# Reading an antibody interface with CheW

An arginine sits on a strand of the chemotaxis protein CheW, directly after two isoleucines. It offers a binder both a positive charge and a long flank to lean against. What should an antibody Fv place around it?

Target sequence: MSSQISQSGDTDSSPSIAGKFLTFLLGSESYGIEVPSIREIIRMQQITPVPKMPEHVRGVINLRGKVIPVIDLRIKLDLPSAEATDKTCVIVLDIKSESNESALLGIVVDAVEEVLNIESDQIEPSPTHLWRKLR

Starting Fv: VH: QVQLQQSGAELARPGASVKLSCKASGYNFIFQRINWVKQRTGQGLEWIGEIILYNGETYYNEKFKGKATLTADKSSSTAYMQLSSLTSEDSAVYFCTRGGFDIILGFFIADYWGQGTLVTVSA VL: QAVVTQESALTTSPGETVTLTCRSSTGAVTTNNYANWVQEKPDHLFTGLIGGTSNRAPGVPARFSGSLIGDKAALTITGAQTEDEAIYFCALDINNIWVFGGGTKLTVL

Folding the sequences together gives this model.
């Protein structure tokens, strides 16, 4: 059930476009990341563990000389763990700081689906702007 | 329909450079990659490298670093490979392929192949 | 430098089952090598058969199957046909580099 809060006096029957998203799966649930935040999608690689990190930080990978932290969204979202398959991949995000410095972050996902235009009523509210659960 | 249309045959002298093109059309997943593959007669296939058309990022087989330079024009969906300092060892047919990720195939090197570009290097 | 090794040639007969193999110099082939199989017929006619070890491409006959057998990737043709006579290449992802095998010439007599 989609719901768009209408302004008083008029009803807008069409939800606004939230943007272009890459959709991906964690188990059976679909999530999206805004395309401009994505640098590339790479194959699952051997991850080097880093001690004394939060549980959801699986470690680091070396991408063309850059050391990139990799997180496991299943752990962060308290979802069941699963073994890697030939569909498992890493979405590399380009995160800009307020100082305009770029930082790279890898997200392990179960599968990548497609790029879609997503309307605002298809997105569940989220406290983070990096990924969104899709309805 | 996915299509990869390659530029025509090249005849070059040793020491010269050539630039091959590969125009992609049809279904495009924006993070898919254009691979370049070399085939010499009787030598099998060698992967040269890949480029992501969306952002121009490249990965090379170490054997071809300095020999091949991959570039792309996102607006025309065209990938390019420049071969420099040509020798007779560079005489081959060069293919571009569509690779990357597919929900059915997983990660793959090539589901669609261009028609090939013959490069002949002779004195 | 990684080397991917295939049988140089195999001979089979129509109706027989034949298995082509693909070995890596760096160790056992696993699903993380994403084995691909490609068929080459005359005049540089290439067809992708298998990706991700065992995923058959659309339109590829069911007689073609991909798997891991021991330390190798394998392409099995169950009930070979005369049109299956071709050169078969495997490709493995080894440390983010695609490495082709030397190719297997399959003869169907």
């Amino acid at each position: 059930m989609s719901s768009q809060i209408s302004q008083s006096g008029d009803t807008d029957s069409s939800p606004s476009i939230a943007g272009k998203f890459l959709t991906f799966l964690l188990g059976s649930e679909s999530y999206g990341i805004e395309v401009p935040s994505i640098r590339e999608i790479i194959r699952m690689q051997q991850i080097t563990p880093v001690p004394k990190m939060p549980e959801h930080v699986r470690g680091v990978i070396n991408l063309r000389g850059k050391v990139i932290p990799v997180i496991d969204l299943r752990i962060k979202l308290d979802l069941p763990s699963a073994e890697a398959t030939d569909k498992t991949c890493v979405i590399v995000l380009d995160i800009k700081s307020e100082s305009n410095e770029s930082a790279l972050l890898g997200i392990v996902v179960d599968a990548v689906e497609e790029v879609l235009n997503i309307e605002s009523d298809q997105i569940e509210p989220s406290p983070t702007h990096l990924w969104r659960k899709l309805r | 329909q996915v299509q990869l249309q390659q530029s025509g045959a090249e005849l070059a002298r040793p020491g010269a450079s050539v630039k091959l093109s590969c125009k992609a059309s049809g279904y495009n997943f924006i993070f898919q990659r254009i691979n370049w593959v070399k085939q010499r007669t009787g030598q099998g296939l060698e992967w040269i490298g890949e480029i992501i058309l969306y952002n121009g990022e490249t990965y090379y087989n170490e054997k071809f670093k300095g020999k091949a330079t991959l570039t792309a024009d996102k607006s025309s969906s065209t990938a390019y490979m420049q071969l420099s300092s040509l020798t007779s060892e560079d005489s081959a047919v060069y293919f571009c392929t569509r690779g990357g990720f597919d929900i059915i195939l997983g990660f793959f090197i090539a589901d669609y192949w261009g028609q090939g570009t013959l490069v002949t290097v002779s004195a | 430098q990684a080397v991917v090794t295939q049988e140089s040639a195999l001979t089979t007969s129509p109706g027989e089952t034949v298995t082509l193999t693909c070995r890596s110099s760096t160790g056992a082939v696993t699903t993380n090598n994403y084995a691909n199989w490609v068929q080459e017929k005359p005049d540089h006619l290439f067809t992708g058969l298998i990706g991700g070890t065992s995923n058959r491409a659309p339109g590829v006959p069911a007689r073609f199957s991909g798997s891991l057998i021991g330390d190798k990737a394998a392409l099995t043709i169950t009930g070979a046909q005369t049109e299956d006579e071709a050169i078969y290449f495997c490709a493995l992802d080894i440390n983010n580099i695609w490495v082709f095998g030397g190719g297997t010439k399959l003869t169907v007599l």

All structures and binding outcomes here are computational estimates, and none has been measured. HC and LC mark the antibody's heavy and light chains, each numbered sequentially; unprefixed residues belong to CheW.

At the start, that arginine, Arg43, pairs with LC Asp93 and lies against LC Tyr34 and HC Phe107. The CDR-H1 loop covers a hydrophobic patch around Ile41, while CDR-H2 meets Arg39, Glu40 and Arg64.

## 1. HC R33Y, E57V and I103F

What happens when HC R33Y and E57V remove charges and HC I103F adds a ring? Predicted affinity decreases, and the start remains the working design.

HC Arg33 originally pairs with Glu40, and HC Glu57 with Arg39 and Arg64, while HC Ile103 grazes Lys87 and Val112. The mutant cannot be placed reliably, so blaming lost salt bridges is an inference.

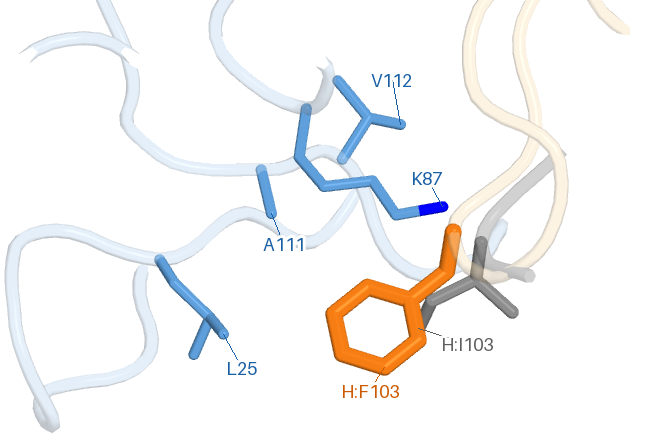
HC I103F, old side chain gray and new orange, with target Leu25, Lys87, Ala111 and Val112 in blue. Here and below, any dashes link polar atoms that lie close in one sampled model; the discussion ignores those that don't recur across predictions.

## 2. HC F101Y, G106Y and F107Y

How does CDR-H3 take the tyrosines of HC F101Y, G106Y and F107Y? They are predicted to be severely damaging and are dropped.

Beforehand, HC Phe101 rests against Lys87 and Val112, and HC Phe107 against Ile42, Arg43 and Cys89. Buried hydroxyls, or a ring replacing flexible glycine, could disturb the loop, but the new geometry is uncertain.

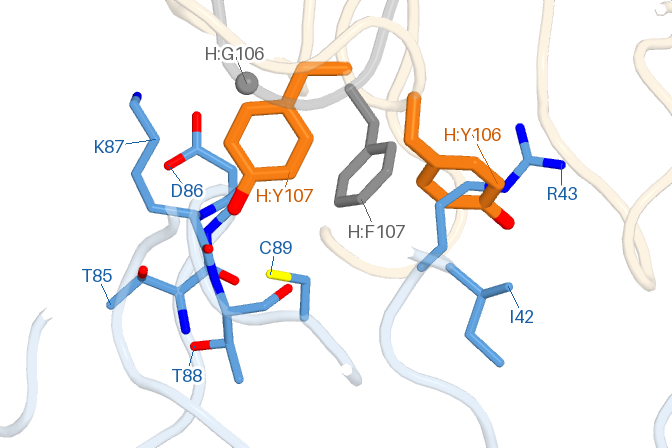
HC F107Y and G106Y, overlaid on the earlier pose, with Ile42, Arg43, Asp86 and Lys87.

## 3. HC Y54E with LC Y34W and N96D

What about adding acids through HC Y54E and LC N96D, alongside LC Y34W? Predicted affinity is far lower, so the working design stands.

The acids replace residues with marginal contacts, whereas LC Tyr34 lies against Arg43 and hydrogen-bonds to the Met44 backbone. Tryptophan lacks its hydroxyl, a possible cause that no dependable model confirms.

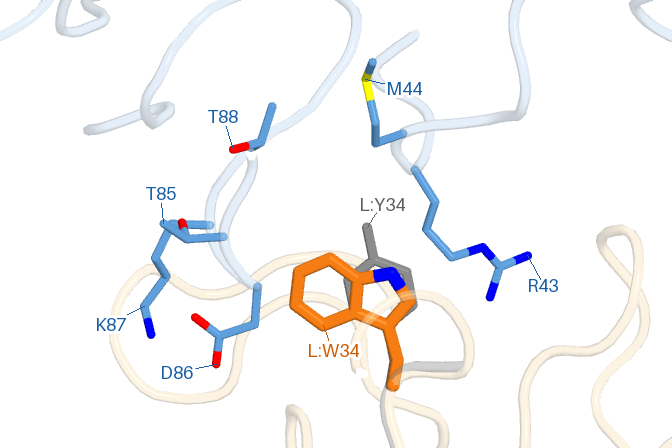
LC Y34W, overlaid on the earlier pose, with Arg43, Met44 and Asp86.

## 4. HC R33K and E57D with LC N32Y

Suppose HC R33K and E57D shorten charged side chains while LC N32Y adds a ring: what follows? The mutant outperforms in silico and becomes the working design.

HC Lys33 keeps the Glu40 salt bridge, loses a hydrogen bond to the Ile41 backbone, and has Arg64 rather than Arg43 as its positive neighbour. HC Asp57 keeps Arg39 but releases Arg64. LC Tyr32 reaches Met44, where asparagine has no stable contact. That packing may help, though no change is isolated.

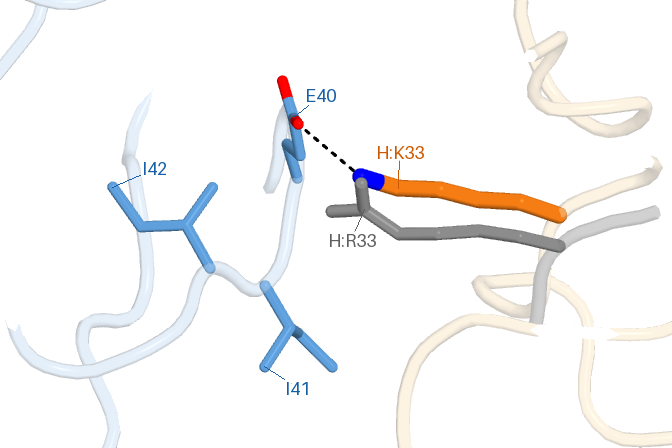
HC R33K with Glu40, Ile41 and Ile42.

## 5. LC I97L

Does moving a methyl branch in CDR-L3, with LC I97L, matter? Predicted affinity is essentially unchanged, and the change is not kept. Neither side chain engages CheW steadily, although elsewhere HC Phe31 loses touch with Leu22.

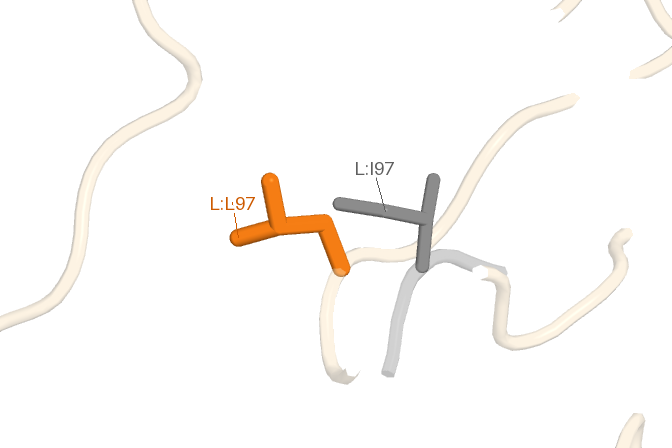
LC I97L, with no target residue close enough to draw.

## 6. HC F29Y, I30V and G106Y with LC Y34M

How do HC F29Y, I30V and G106Y fare with LC Y34M? They are predicted to diminish binding sharply and are discarded.

In the working design, HC Phe29 nestles among Leu22, Ile41 and Val112, where a hydroxyl may be unwelcome, and HC Ile30 skims Val35. No trustworthy complex emerges for the mutant. HC G106Y and the loss of LC Tyr34 each recur in a large setback, making both suspects.

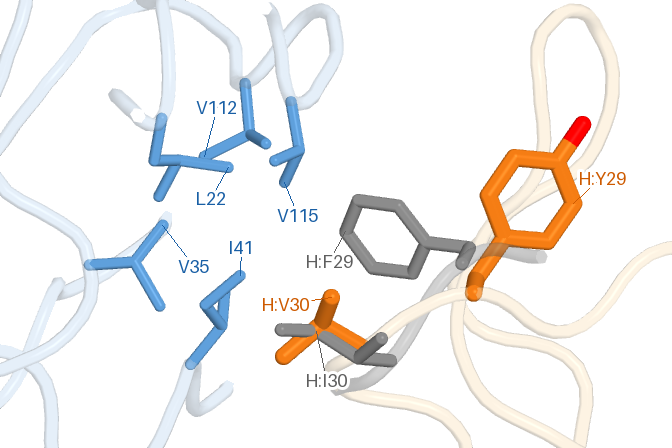
HC F29Y and I30V, overlaid on the earlier pose, with Leu22, Val35, Ile41 and Val115.

## 7. LC G52Y

What does a ring in CDR-L2, from LC G52Y, do? It is predicted to be tolerated without benefit, so glycine stays.

Glycine only brushes Asp86, while tyrosine covers Thr85 and Asp86. Meanwhile HC Phe101 gains Ile41 and HC Phe31 loses Leu22. Extra contact need not raise predicted affinity.

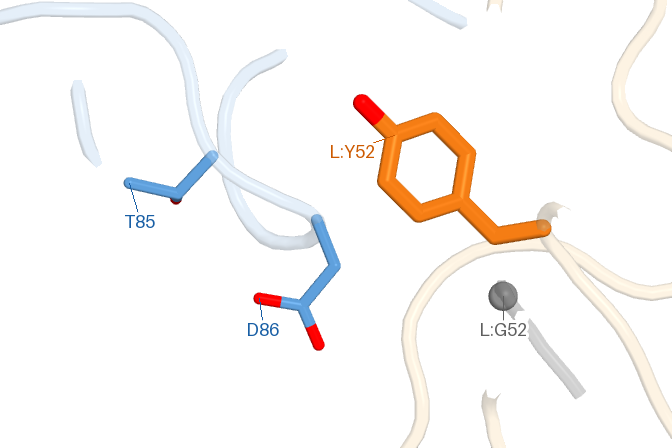
LC G52Y with Thr85 and Asp86.

## 8. HC F107N

What if HC F107N trades a ring for a small amide? Predicted affinity holds about level, and the working design is unchanged.

Phenylalanine touches Ile41, Ile42, Arg43 and Cys89. Asparagine retains only Arg43, which LC Trp98 now releases. HC Phe101 picks up Ile41 and Cys89, perhaps compensating.

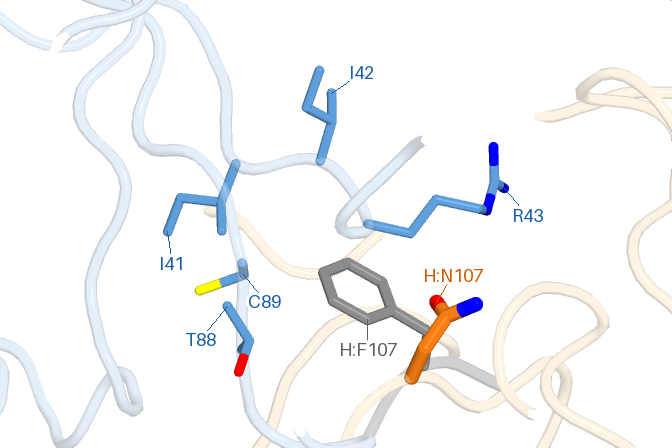
HC F107N with Ile41, Ile42, Arg43 and Cys89.

## 9. HC F107V with LC Y32G and W98S

And if HC F107V, LC Y32G and LC W98S remove several rings together? This mutant underperforms greatly in silico and is set aside.

Its placement is unresolved. Since the HC Phe107 ring is dispensable in mutant 8, stripping LC Tyr32 from Met44 and LC Trp98 from Arg43 seems the likelier cause, though valine may contribute.

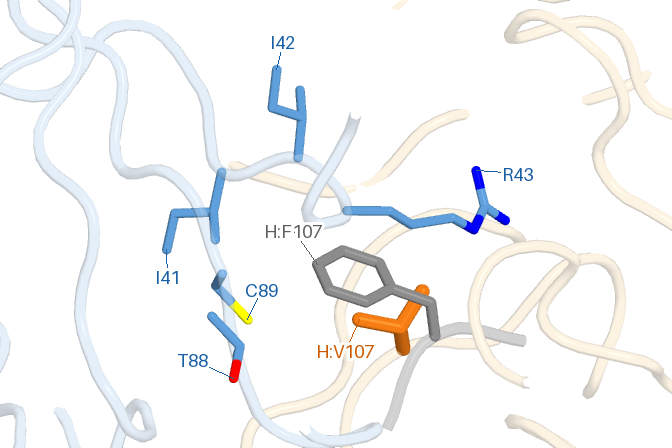
HC F107V with Ile41, Ile42, Arg43 and Cys89.

## 10. HC Y54H, F101S and F107N

How does HC F107N behave beside HC Y54H and F101S? Predicted affinity increases, and all three enter the working design.

HC Asn107 now hydrogen-bonds to the Asp86 backbone. Yet HC Ser101 gives up Val112, HC His54 loosens from Val35, and hydrogen bonds from HC Ile104 to Lys87 and LC Asn55 to Asp86 disappear. These contacts do not readily explain the gain.

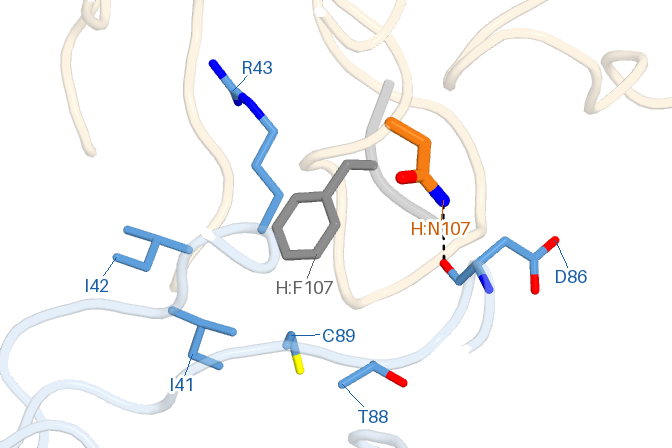
HC F107N with Ile41, Arg43, Asp86 and Cys89.

## 11. HC G99D and I104K with LC N96G and I97L

What comes of altering both CDR3 loops with HC G99D and I104K and LC N96G and I97L? The combination is predicted to boost binding and is carried forward.

HC Asp99 forms a salt bridge with Arg43 from a previously idle position, while HC Lys104 eases away from Lys87. LC Leu97 now meets Arg64, and LC Asn95 touches Asn62 and bonds backbone to backbone with Arg64. Because LC I97L alone is neutral earlier, flexible LC Gly96 may be letting the loop settle.

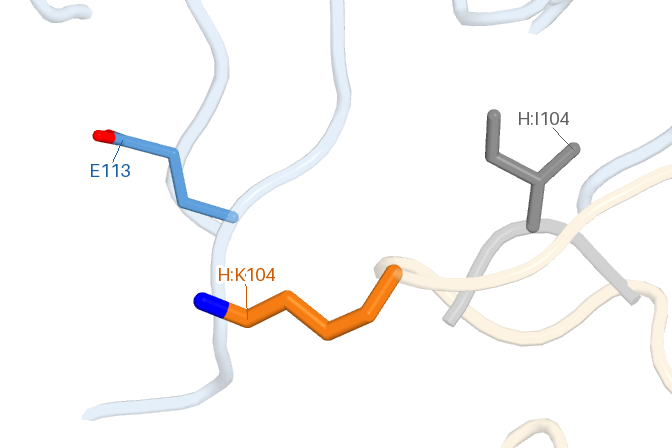
HC I104K with Glu113, the old binder overlaid on the new pose.

## 12. HC T58A

Does trimming CDR-H2 with HC T58A make a difference? The change is predicted to be advantageous and joins the working design. Neither threonine nor alanine holds a target contact, so the interface offers no explanation.

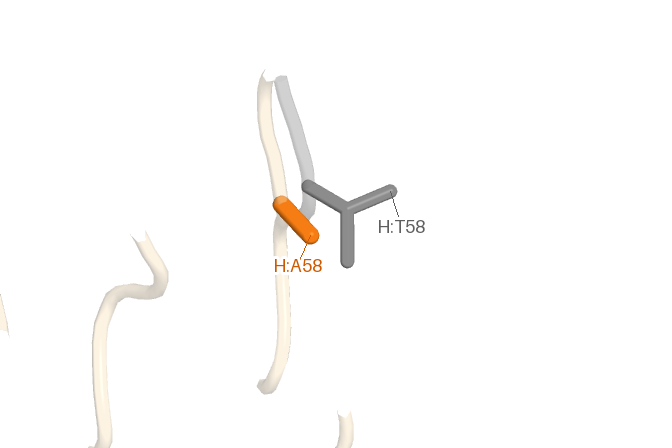
HC T58A, with no target residue near enough to show.

## 13. HC F31P, Y59W and N107Q

Where do HC F31P, Y59W and N107Q lead? Predicted affinity is much lower, and none is retained.

HC Phe31 spans Leu22, Val35, Ile38, Ile41 and Val115, whereas proline reaches only Glu40 and Ile41. HC Trp59 preserves contact with Arg64, and HC Gln107 bonds to the Asp86 backbone. Uncovering the hydrophobic patch therefore seems the most plausible cost.

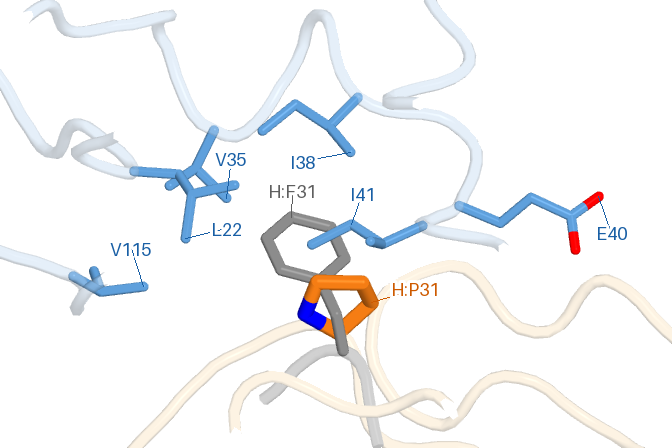
HC F31P with Leu22, Val35, Ile38, Glu40, Ile41 and Val115.

## 14. HC F29V and Y59W with LC D93S and L97I

What of HC F29V and Y59W together with LC D93S and L97I? The mutant underperforms in silico, leaving the working design in place.

HC Trp59 and LC Ile97 still meet Arg64. However, HC Val29 loses Leu22, Ile41 and Val115, and LC Ser93 forfeits the Arg43 salt bridge. Either loss could be responsible, even with HC Ile103 newly reaching Leu22.

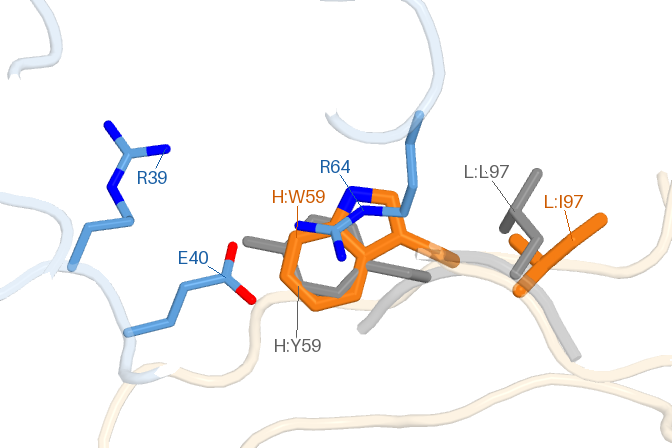
HC Y59W and LC L97I with Arg39, Glu40 and Arg64.

## 15. HC I30E, D102L and I103L

What happens when HC I30E, D102L and I103L redistribute acidic and greasy side chains? Predicted affinity scarcely moves, and the changes are not adopted.

HC Glu30 exchanges Val35 and Val115 for a salt bridge with Lys20. HC Leu102 gains Ile41, while HC Leu103 leaves Glu113 and Glu114. Gains and losses may cancel.

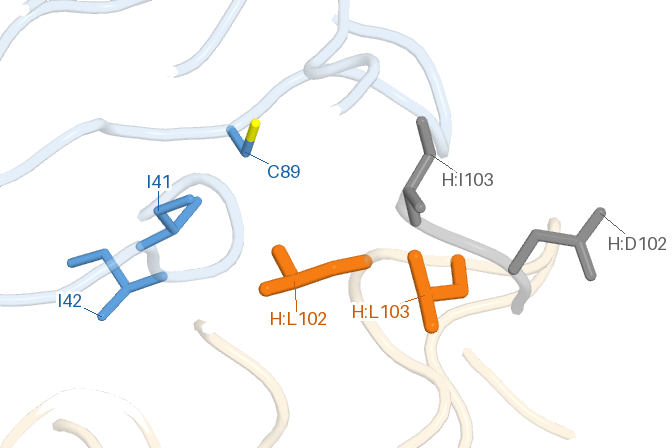
HC I103L and D102L with Ile41, Ile42 and Cys89, the old binder overlaid on the new pose.

## What does CheW want from a binder?

Mutant 12 is the overall best, with predicted affinity far higher than the start and a confidently modelled interface. It carries HC R33K, Y54H, E57D, T58A, G99D, F101S, I104K and F107N, with LC N32Y, N96G and I97L.

Final Fv: VH: QVQLQQSGAELARPGASVKLSCKASGYNFIFQKINWVKQRTGQGLEWIGEIILHNGDAYYNEKFKGKATLTADKSSSTAYMQLSSLTSEDSAVYFCTRDGSDIKLGNFIADYWGQGTLVTVSA VL: QAVVTQESALTTSPGETVTLTCRSSTGAVTTYNYANWVQEKPDHLFTGLIGGTSNRAPGVPARFSGSLIGDKAALTITGAQTEDEAIYFCALDINGLWVFGGGTKLTVL

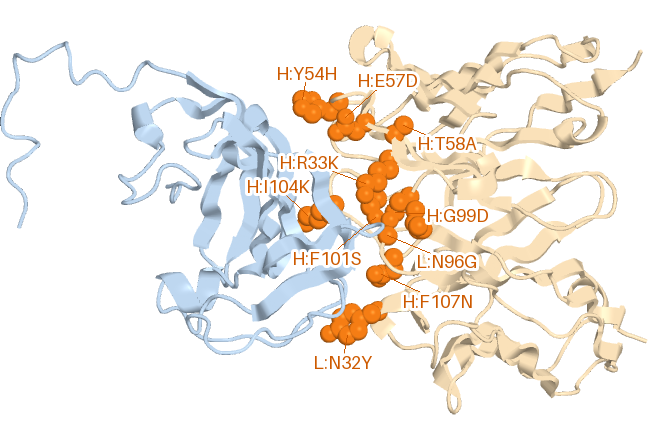
The final complex, with CheW pale blue, the binder pale orange and side chains that differ from the start as orange spheres.

The predictions favor large hydrophobic side chains, HC Phe29 and HC Phe31, over the patch formed by Leu22, Ile41 and Val115. Around Arg43 they favor an acid, LC Asp93, flanked by the rings of LC Tyr34 and LC Trp98, with LC Tyr32 covering Met44 through Gln46. The HC Asp99 salt bridge is less certain, as it does not appear in the final model.

The charged stretch suits complementary partners: HC Lys33 for Glu40, HC Asp57 for Arg39 and HC Glu50 for Arg64, which also lies against HC Tyr59 and LC Leu97. Small polar residues serve at HC positions 101 and 107.

The setbacks all involve grouped changes, so the warnings are tentative. The predictions favor keeping the CDR-H1 phenylalanines, the light-chain rings and the salt bridges intact, and avoiding tyrosine in place of HC Gly106.